Reading an antibody interface one mutant at a time

The target is an HMA domain-containing protein from Ktedonobacteraceae: MQETTKLTLPKIGCQGCMNKVTNAITNLPGVEIVQTDVPAKAVVIRYAPEQVTLAQIEGELEKVKHIIGSAEPYTIQA

The starting binder is an antibody Fv: VH: EVQLVESGGGLVQPGGSLRLSCAASGFTFGNSRMNWVRQAPGKGLEWVANISISGGFPYYVDSVRGRFTISRDNAKNSLYLQMNSLRAEDTAVYYCARPQYDKVGDGYFLIAYWGQGTLVTVSS VL: DIQMTQSPSTLSASVGDRVTITCRASQSIDDELAWYQQKPRKAPKLLIYKASSLHSGVPSRFSGSGSGTEFTLTISSLQPDDFATYYCQQDDPLRRTFGGGTKVEIK

Modelled complex:
């Protein structure tokens, strides 16, 4: 069962920071980056909670000194 | 509407222990990092601890590290602070606090939501 | 934990002077530093975030620089409205350590 989640990461300040974040998250198999927004400090991910937990995502971000400030369900518009 | 209600404060002797609780409502608790902040009588605010949204990553101010444990139970919408080896300098009102993040140039420092606080007095 | 040390604690200056305030972190905080202005009996006002980014509505005579452990706030030409106390703060959503403050007074 796939979920789409918007993560707000307060320490993102530039594209270089976003690149580190997306690289860290994709170290986990089965996590897809749907979109990013550097000014909004946000990354939208898709994953299956039965395969990857939010705690595992937090752990990968901690390795690159980033944190999740908030997480919320996200609806993609066509 | 966001509500945060602290409990568990009281009078305790140095070296004693207390467990503080915070009941949260009015928002999706599991989507927000949570903090404990304290204020000694007549003094300024001091951040004490923060915990990640999953509960897996706690952070502490140095003066309480090893003595205090922050935890959360997202199923019960509750935040906790286990305080051990209490000292006189831990005497304060303890607040449960939820940060608000502002993405448009204002930084990520504002704590917008506070409980009423619970008083912890450490005295012989 | 990170300690934030400001210097000087008090500074006397005249209108038109260039004023520089220093903040030192006990370990690297990259660019995660904010500067606040506080006037007596008023809430602090954000001036600078991310070490050098000017908050909306803040006059351009204020600037911030630095990274790692050493940071400065500069007022290029001090105005009467700028006599106040200035605080640095680690702008880290996990930890919110403040410096001790710098009071800028009329010479």
């Amino acid at each position: 069962m796939q979920e789409t989640t918007k993560l707000t990461l307060p320490k993102i300040g530039c594209q270089g920071c976003m690149n580190k974040v997306t690289n860290a998250i994709t170290n986990l198999p089965g996590v897809e980056i749907v979109q990013t927004d550097v000014p909004a400090k946000a990354v939208v991910i898709r994953y299956a909670p039965e395969q990857v937990t939010l705690a595992q995502i937090e752990g990968e971000l901690e390795k690159v000194k980033h944190i999740i400030g908030s997480a919320e369900p996200y609806t993609i518009q066509a | 509407e966001v509500q945060l209600v602290e409990s568990g404060g009281g009078l305790v002797q140095p070296g004693g222990s207390l467990r503080l609780s915070c009941a949260a409502s009015g928002f999706t608790f599991g989507n927000s990092r949570m903090n404990w902040v304290r204020q000694a009588p007549g003094k300024g605010l001091e951040w004490v601890a923060n915990i990640s949204i999953s509960g897996g990553f706690p952070y502490y101010v140095d003066s309480v590290r090893g003595r205090f444990t922050i935890s959360r139970d997202n199923a019960k919408n509750s935040l906790y602070l286990q305080m051990n080896s209490l000292r006189a300098e831990d005497t304060a009102v303890y607040y449960c606090a939820r940060p608000q993040y502002d993405k448009v140039g204002d930084g990520y420092f504002l704590i917008a939501y506070w409980g009423q606080g619970t008083l912890v007095t450490v005295s012989s | 934990d990170i300690q934030m040390t400001q210097s000087p604690s008090t500074l006397s200056a005249s209108v038109g002077d260039r004023v520089t305030i220093t903040c030192r972190a006990s370990q690297s905080i990259d660019d995660e530093l904010a500067w606040y202005q506080q006037k007596p009996r008023k809430a602090p006002k954000l001036l600078i975030y991310k070490a050098s980014s000017l908050h909306s509505g803040v006059p351009s005579r204020f600037s911030g620089s630095g990274s790692g452990t050493e940071f400065t706030l500069t007022i290029s030409s001090l105005q009467p409205d700028d006599f106040a106390t200035y605080y640095c703060q680690q702008d880290d959503p996990l930890r919110r350590t403040f410096g001790g403050g710098t009071k800028v007074e009329i010479k």

Numbering runs sequentially along each chain, and binder residues are marked heavy or light. Heavy CDR2 lies against a target helix bearing Glu58, Gly59 and Glu62. Heavy CDR1 meets the target stretch from Ile67 to Ala71, while light CDR3 touches target Pro10 and Ile67.

All structures and binding effects here are computed, and none has been tested by experiment. Each mutant is made from and compared with the reference, the best design so far.

Heavy Phe57 rests on target Glu58, Gly59 and Glu62. Would Phe57→Arg be an upgrade for binding? Yes, a predicted upgrade, and it becomes the reference. Arginine covers the same residues and adds a salt bridge to Glu62, which plausibly helps. The pose also shifts, with heavy Asn31 and Arg33 each losing a hydrogen bond to the target backbone.

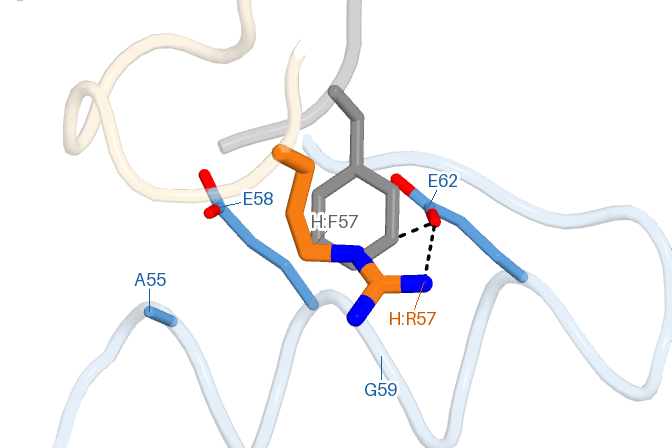
Heavy Phe57→Arg, old side chain gray and new orange, with target Glu58, Gly59 and Glu62 in blue. Here and below, any dashes link polar atoms that lie close in one sampled model; only those that persist from model to model count as bonds in the text.

Heavy Asn31 touches target Ser70 and hydrogen-bonds to Ala71, heavy Tyr101 grazes target Gly69, and heavy Phe109 meets target Pro10 and Ile67. What verdict would you give Asn31→Ser, Tyr101→Phe and Phe109→Leu together? Unfavourable; predicted binding goes down. Leu109 keeps both contacts and Phe101 reaches target Thr8 and Pro10, but Ser31 only skims the strand. The lost hydrogen bond may contribute.

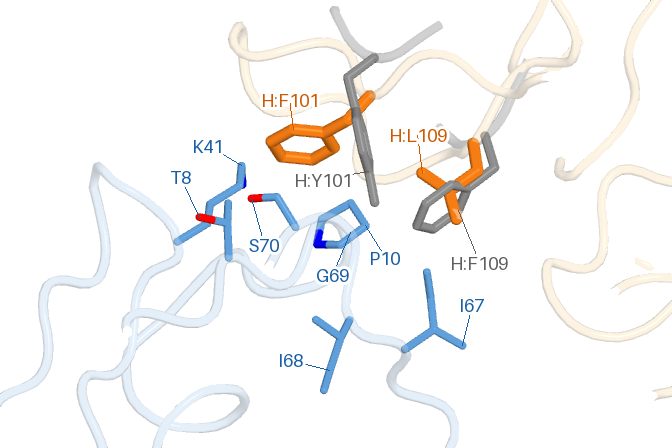
Heavy Phe109→Leu and Tyr101→Phe, with target Thr8, Pro10, Ile67 and Gly69.

Heavy Ser54 touches target Leu54 and hydrogen-bonds to target Glu58 through both backbone and side chain. What is the effect of Ser54→Val, with heavy Phe109→Trp beside target Pro10? Strongly negative, in the prediction. No reliable pose emerges, so contacts cannot explain it, though valine lacks serine's hydroxyl and tryptophan needs extra room.

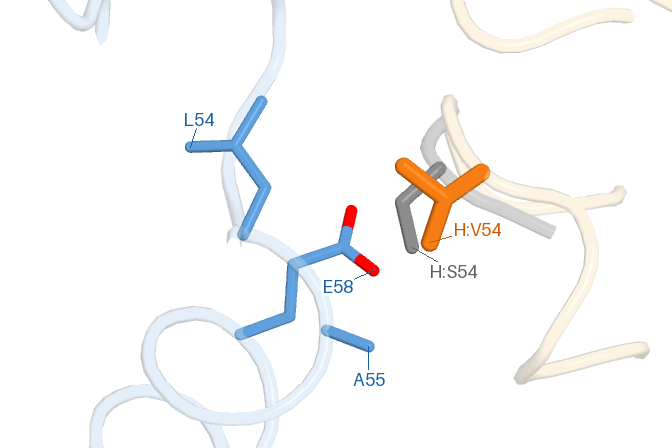
Heavy Ser54→Val, with target Leu54, Ala55 and Glu58.

Heavy Ser52 and the backbone of heavy Ile53 also hydrogen-bond to target Glu58, and Ile53 lies against target Ile68 and Ser70. How would you characterise Ser52→Arg with Ile53→Val? Predicted binding is severely impaired. The model cannot place the antibody with confidence. Arginine's charge suits glutamate, but it may be too long for a spot where serine already reaches.

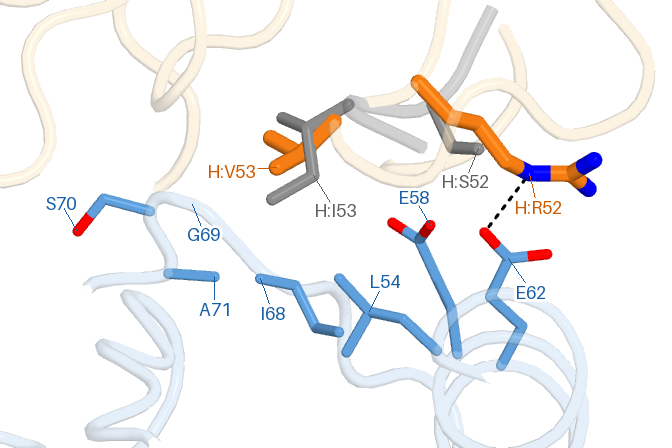
Heavy Ser52→Arg and Ile53→Val, with target Glu58, Ile68 and Ser70.

Light Glu32 forms a salt bridge with target Lys11. True or false: the Glu32→Gln mutant binds less tightly than the reference? True, as modelled. The pose shifts and glutamine finds no lasting contact. Since the two side chains are similar in size, the negative charge is probably what matters.

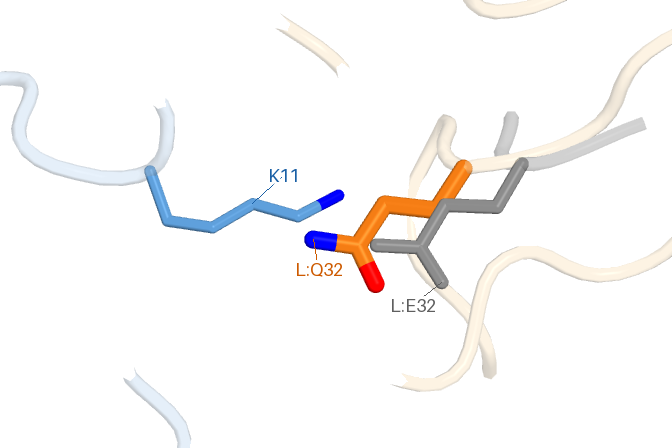
Light Glu32→Gln, with target Lys11.

Heavy Asn31 and Ile53 both touch target Ser70, while heavy Arg57 pairs with target Glu62. Suppose we swap in Asn31→Ser, Ile53→Leu and Arg57→Phe: is that an upgrade? Yes, predicted binding improves, and this is the new reference. In a shifted pose, Leu53 reaches target Leu54, Ile68, Ser70 and Ala71. Heavy Ser31 and Arg33 form backbone-to-backbone hydrogen bonds with target Ala71 and Gly69, respectively. This closer fit along the strand may outweigh the lost salt bridge, though no single substitution can take the credit.

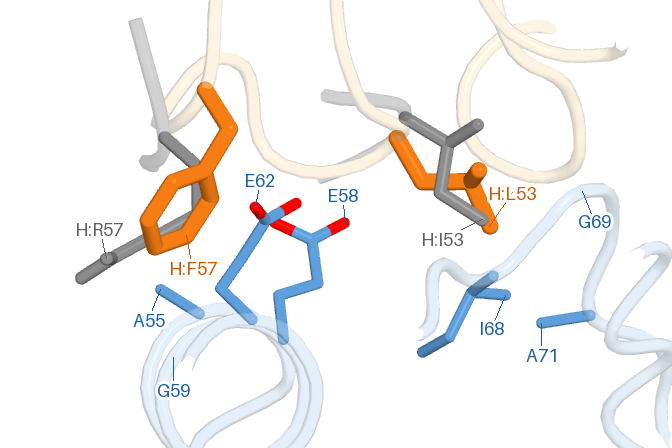
Heavy Ile53→Leu and Arg57→Phe, with target Glu58, Glu62, Ile68 and Ala71.

Heavy Phe57 again covers the helix, and heavy Tyr101 now lies on target Gly69 and Ser70, hydrogen-bonding to the former. What is your verdict on Phe57→Tyr with Tyr101→Arg? Neutral; computed binding is about flat, and the reference stays. Tyr57 keeps the ring's contacts. Arg101 hydrogen-bonds to target Thr8 but approaches positively charged target Lys6, effects that may cancel.

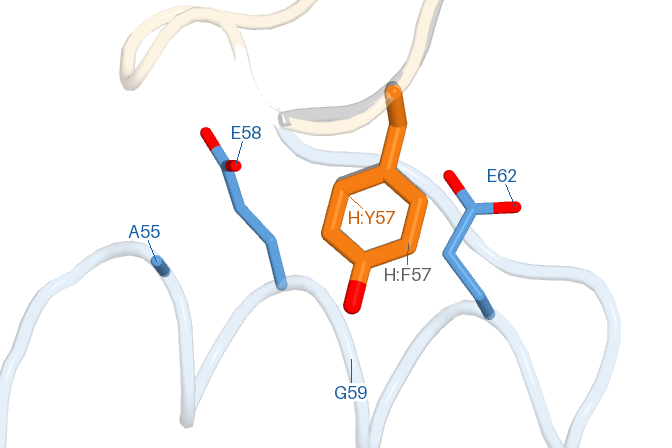
Heavy Phe57→Tyr, with target Glu58, Gly59 and Glu62.

Heavy Phe109 now sits against target Pro10 and Gly69. What is the effect of Phe109→Leu alone? Neutral, by prediction, so it is not kept. Leucine touches the same residues, suggesting that this hydrophobic contact does not require a ring.

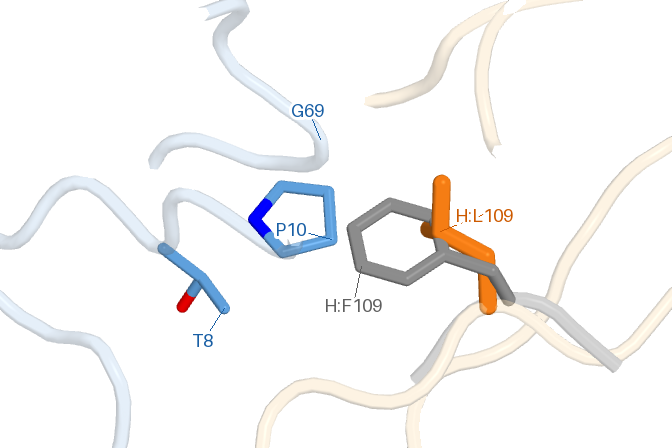
Heavy Phe109→Leu, with target Thr8, Pro10 and Gly69.

Heavy Leu53 spans the target's helix and strand, and heavy Phe109 leans on target Pro10. How would you describe binding after Leu53→Pro with Phe109→Arg? Greatly impaired, in the model. Pro53 retains only target Ile68, and Arg109 has no stable partner. Proline lacks the backbone NH needed for the hydrogen bond to target Glu58, which is likely part of the cost.

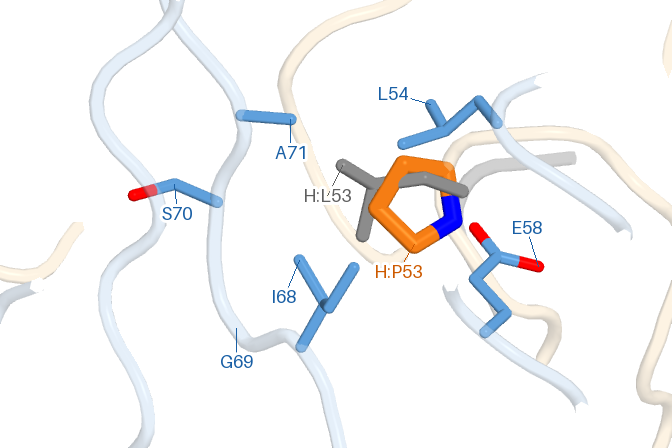
Heavy Leu53→Pro, with target Leu54, Glu58 and Ile68.

Beside heavy Phe57 on the helix, heavy Tyr59 hydrogen-bonds to target Glu62; heavy Tyr108 has no consistent contact. True or false: Phe57→Arg, Tyr59→Met and Tyr108→Asn together weaken binding? True, and the predicted loss is large. Arg57 forms its salt bridge but leaves target Glu58 and Gly59 uncovered, Met59 loses hold of Glu62, and Asn108 merely brushes target Lys41. Arginine's earlier benefit apparently depends on its surroundings.

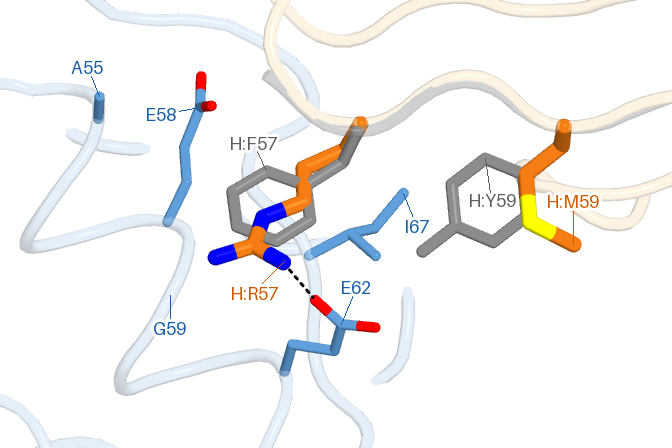
Heavy Phe57→Arg and Tyr59→Met, with target Glu58, Gly59 and Glu62.

Suppose heavy Phe57→Ser alone replaces the ring over target Gly59. Would that be an upgrade? No, a steep predicted downgrade. There is no dependable pose to inspect, but serine is presumably too small to cover this face of the helix.

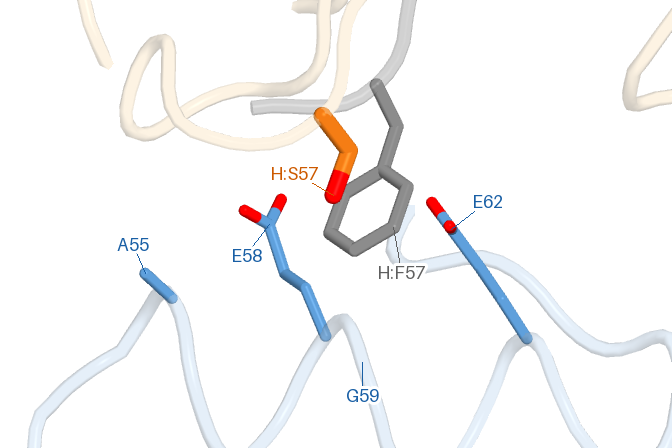
Heavy Phe57→Ser, with target Glu58, Gly59 and Glu62.

What verdict would you give heavy Phe57→Ile, on the same patch of helix? Unfavourable; expected binding falls sharply. Isoleucine touches target Glu58 and Glu62 but misses Gly59. Glycine leaves the helix backbone exposed, and a flat group probably covers it better than a branched one.

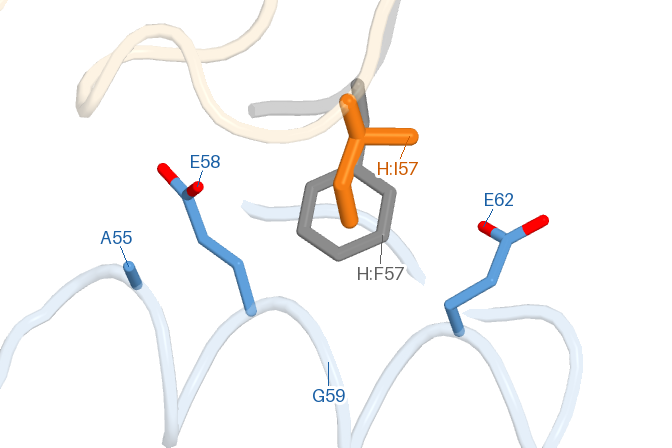
Heavy Phe57→Ile, with target Glu58, Gly59 and Glu62.

Heavy Gly56 just grazes target Glu58, and light Arg96 makes no persistent target contact. What is the effect of Gly56→Ala with Arg96→Tyr? Positive, the model predicts, and both enter the reference. Ala56 only brushes target Ala55 and Glu58, and Tyr96 has no regular target partner, so direct contacts do not explain the gain. Either might help steady its loop.

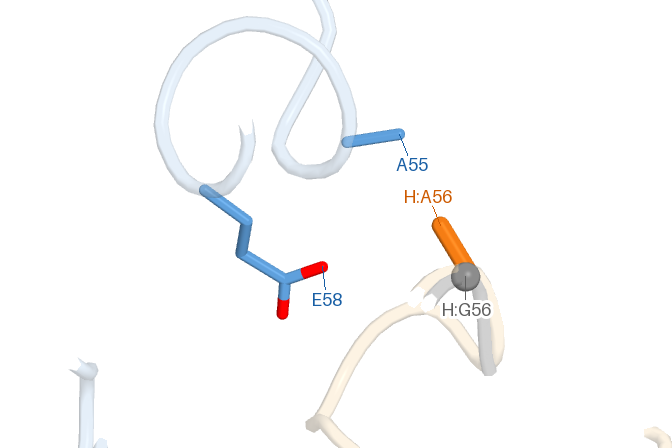
Heavy Gly56→Ala, with target Ala55 and Glu58.

Heavy Ser31 pairs with the backbone of target Ala71, which heavy Leu53 also touches. How would you characterise Ser31→Leu with Leu53→Ile? Modelled binding is badly impaired. Leu31 touches Ala71 without the hydrogen bond, Ile53 loses target Ser70 and Ala71, and heavy Arg33 loses its backbone bond to target Gly69. Together the substitutions seem to loosen the fit along the strand.

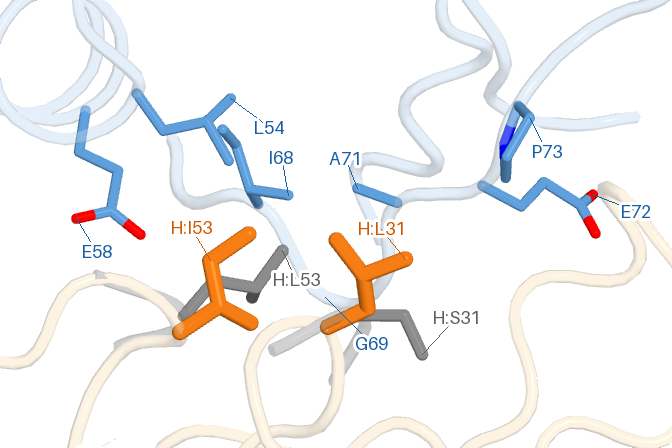
Heavy Ser31→Leu and Leu53→Ile, with target Leu54, Ile68, Gly69 and Ala71.

Heavy Phe57 covers the helix, while heavy Tyr101 rests on target Ser70. True or false: Phe57→Lys with Tyr101→Lys binds less tightly than the reference? True, by prediction. Lys57 touches only target Glu62, with no salt bridge, and Lys101 scarcely reaches target Thr8. Heavy Arg33 loses contacts too. Added positive charge does not appear to compensate for lost packing.

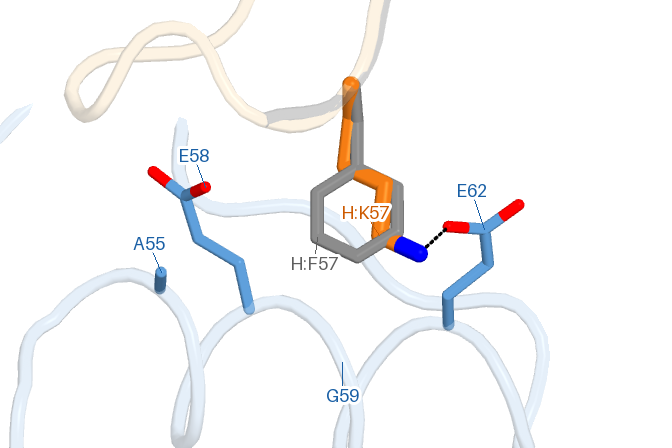
Heavy Phe57→Lys, with target Glu58, Gly59 and Glu62.

Heavy Ser54 now touches target Ala55 and still hydrogen-bonds to target Glu58. Would Ser54→Ala be an upgrade? No, a computed downgrade. Alanine keeps the Ala55 contact and the backbone hydrogen bond, losing only the side-chain bond. This points to the hydroxyl as a useful partner for the carboxylate.

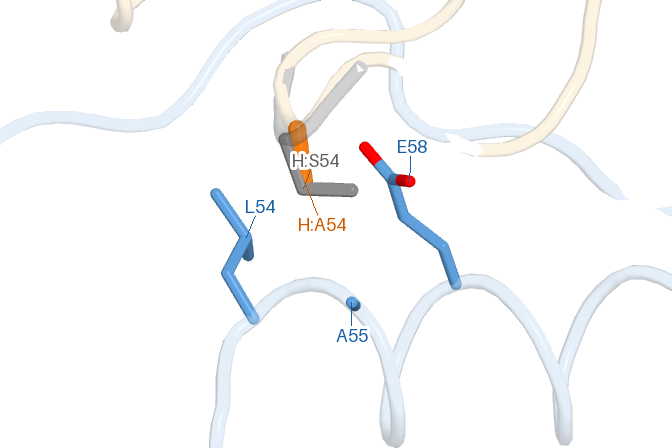
Heavy Ser54→Ala, with target Leu54, Ala55 and Glu58.

Light Pro93 meets target Pro10 and Ile67, and light Leu94 meets target Lys11 and Ile67. What is your verdict on Pro93→Met with Leu94→Tyr? Neutral; predicted binding is roughly level, and the reference stands. Met93 only skims Ile67, while Tyr94 stays against it. The thinner contacts do not explain why the mutant holds up.

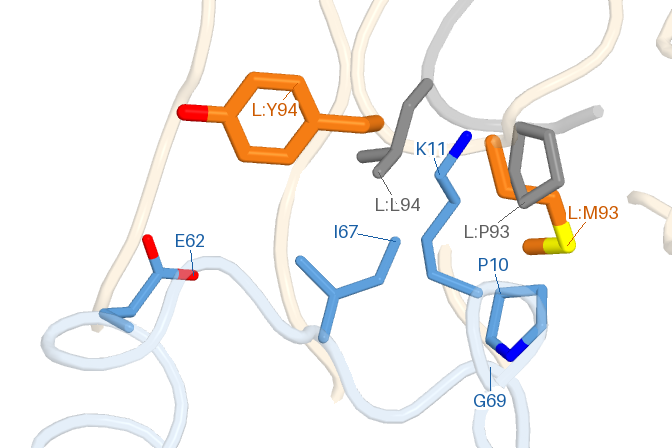
Light Pro93→Met and Leu94→Tyr, with target Pro10, Lys11 and Ile67.

What is the effect of heavy Phe57→Lys on the helix, paired with light Pro93→Tyr beside target Pro10 and Ile67? Strongly negative, as computed. Lys57 again retains only target Glu62, and Tyr93 keeps Pro10 but loses Ile67. Heavy Arg33 also loses its backbone bond to target Gly69. Losses on several sides of the site may add up.

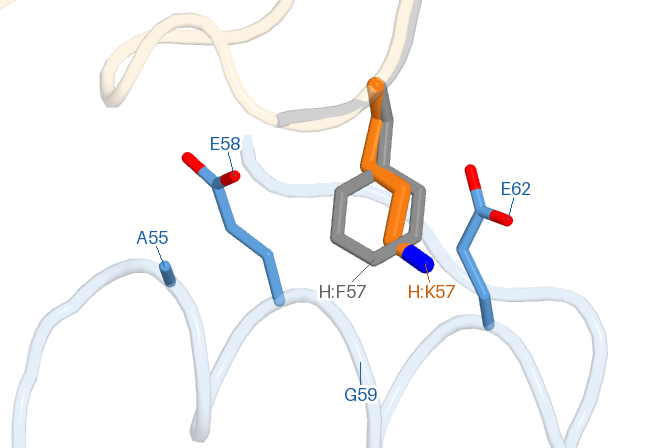
Heavy Phe57→Lys, with target Ala55, Glu58, Gly59 and Glu62.

The best design overall carries heavy Asn31→Ser, Ile53→Leu and Gly56→Ala with light Arg96→Tyr. Its interface is modelled with confidence, and it is predicted to bind far better than the start: VH: EVQLVESGGGLVQPGGSLRLSCAASGFTFGSSRMNWVRQAPGKGLEWVANISLSGAFPYYVDSVRGRFTISRDNAKNSLYLQMNSLRAEDTAVYYCARPQYDKVGDGYFLIAYWGQGTLVTVSS VL: DIQMTQSPSTLSASVGDRVTITCRASQSIDDELAWYQQKPRKAPKLLIYKASSLHSGVPSRFSGSGSGTEFTLTISSLQPDDFATYYCQQDDPLRYTFGGGTKVEIK

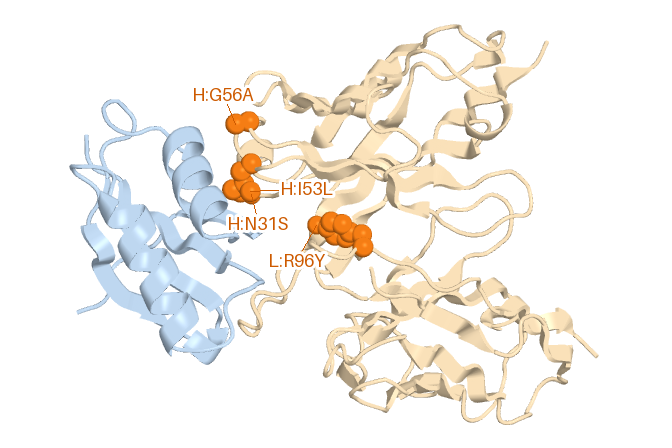
The final complex, target pale blue and binder pale orange, with side chains that differ from the start as orange spheres.

At the target helix, the predictions favour small hydrogen-bond donors around Glu58, supplied by heavy Ser52, Ser54 and the loop backbone, with heavy Tyr59 bonding to target Glu62. Heavy position 57 does best with a broad, flat group over target Gly59: phenylalanine, apparently tyrosine, or in one setting arginine. Serine and isoleucine fare poorly there, as do the mutants carrying lysine.

Along the target strand, they favour heavy Ser31 with Leu53, a combination that gives hydrophobic packing alongside backbone pairing by heavy Ser31 and Arg33. Heavy position 109 suits phenylalanine or leucine against target Pro10, and light position 32 a negative charge for target Lys11. Heavy Ala56 and light Tyr96 are favoured as a pair, while light positions 93 and 94 tolerate some change. The predictions argue against substitutions that remove the donors around target Glu58, uncover Gly59 or loosen the fit along the strand.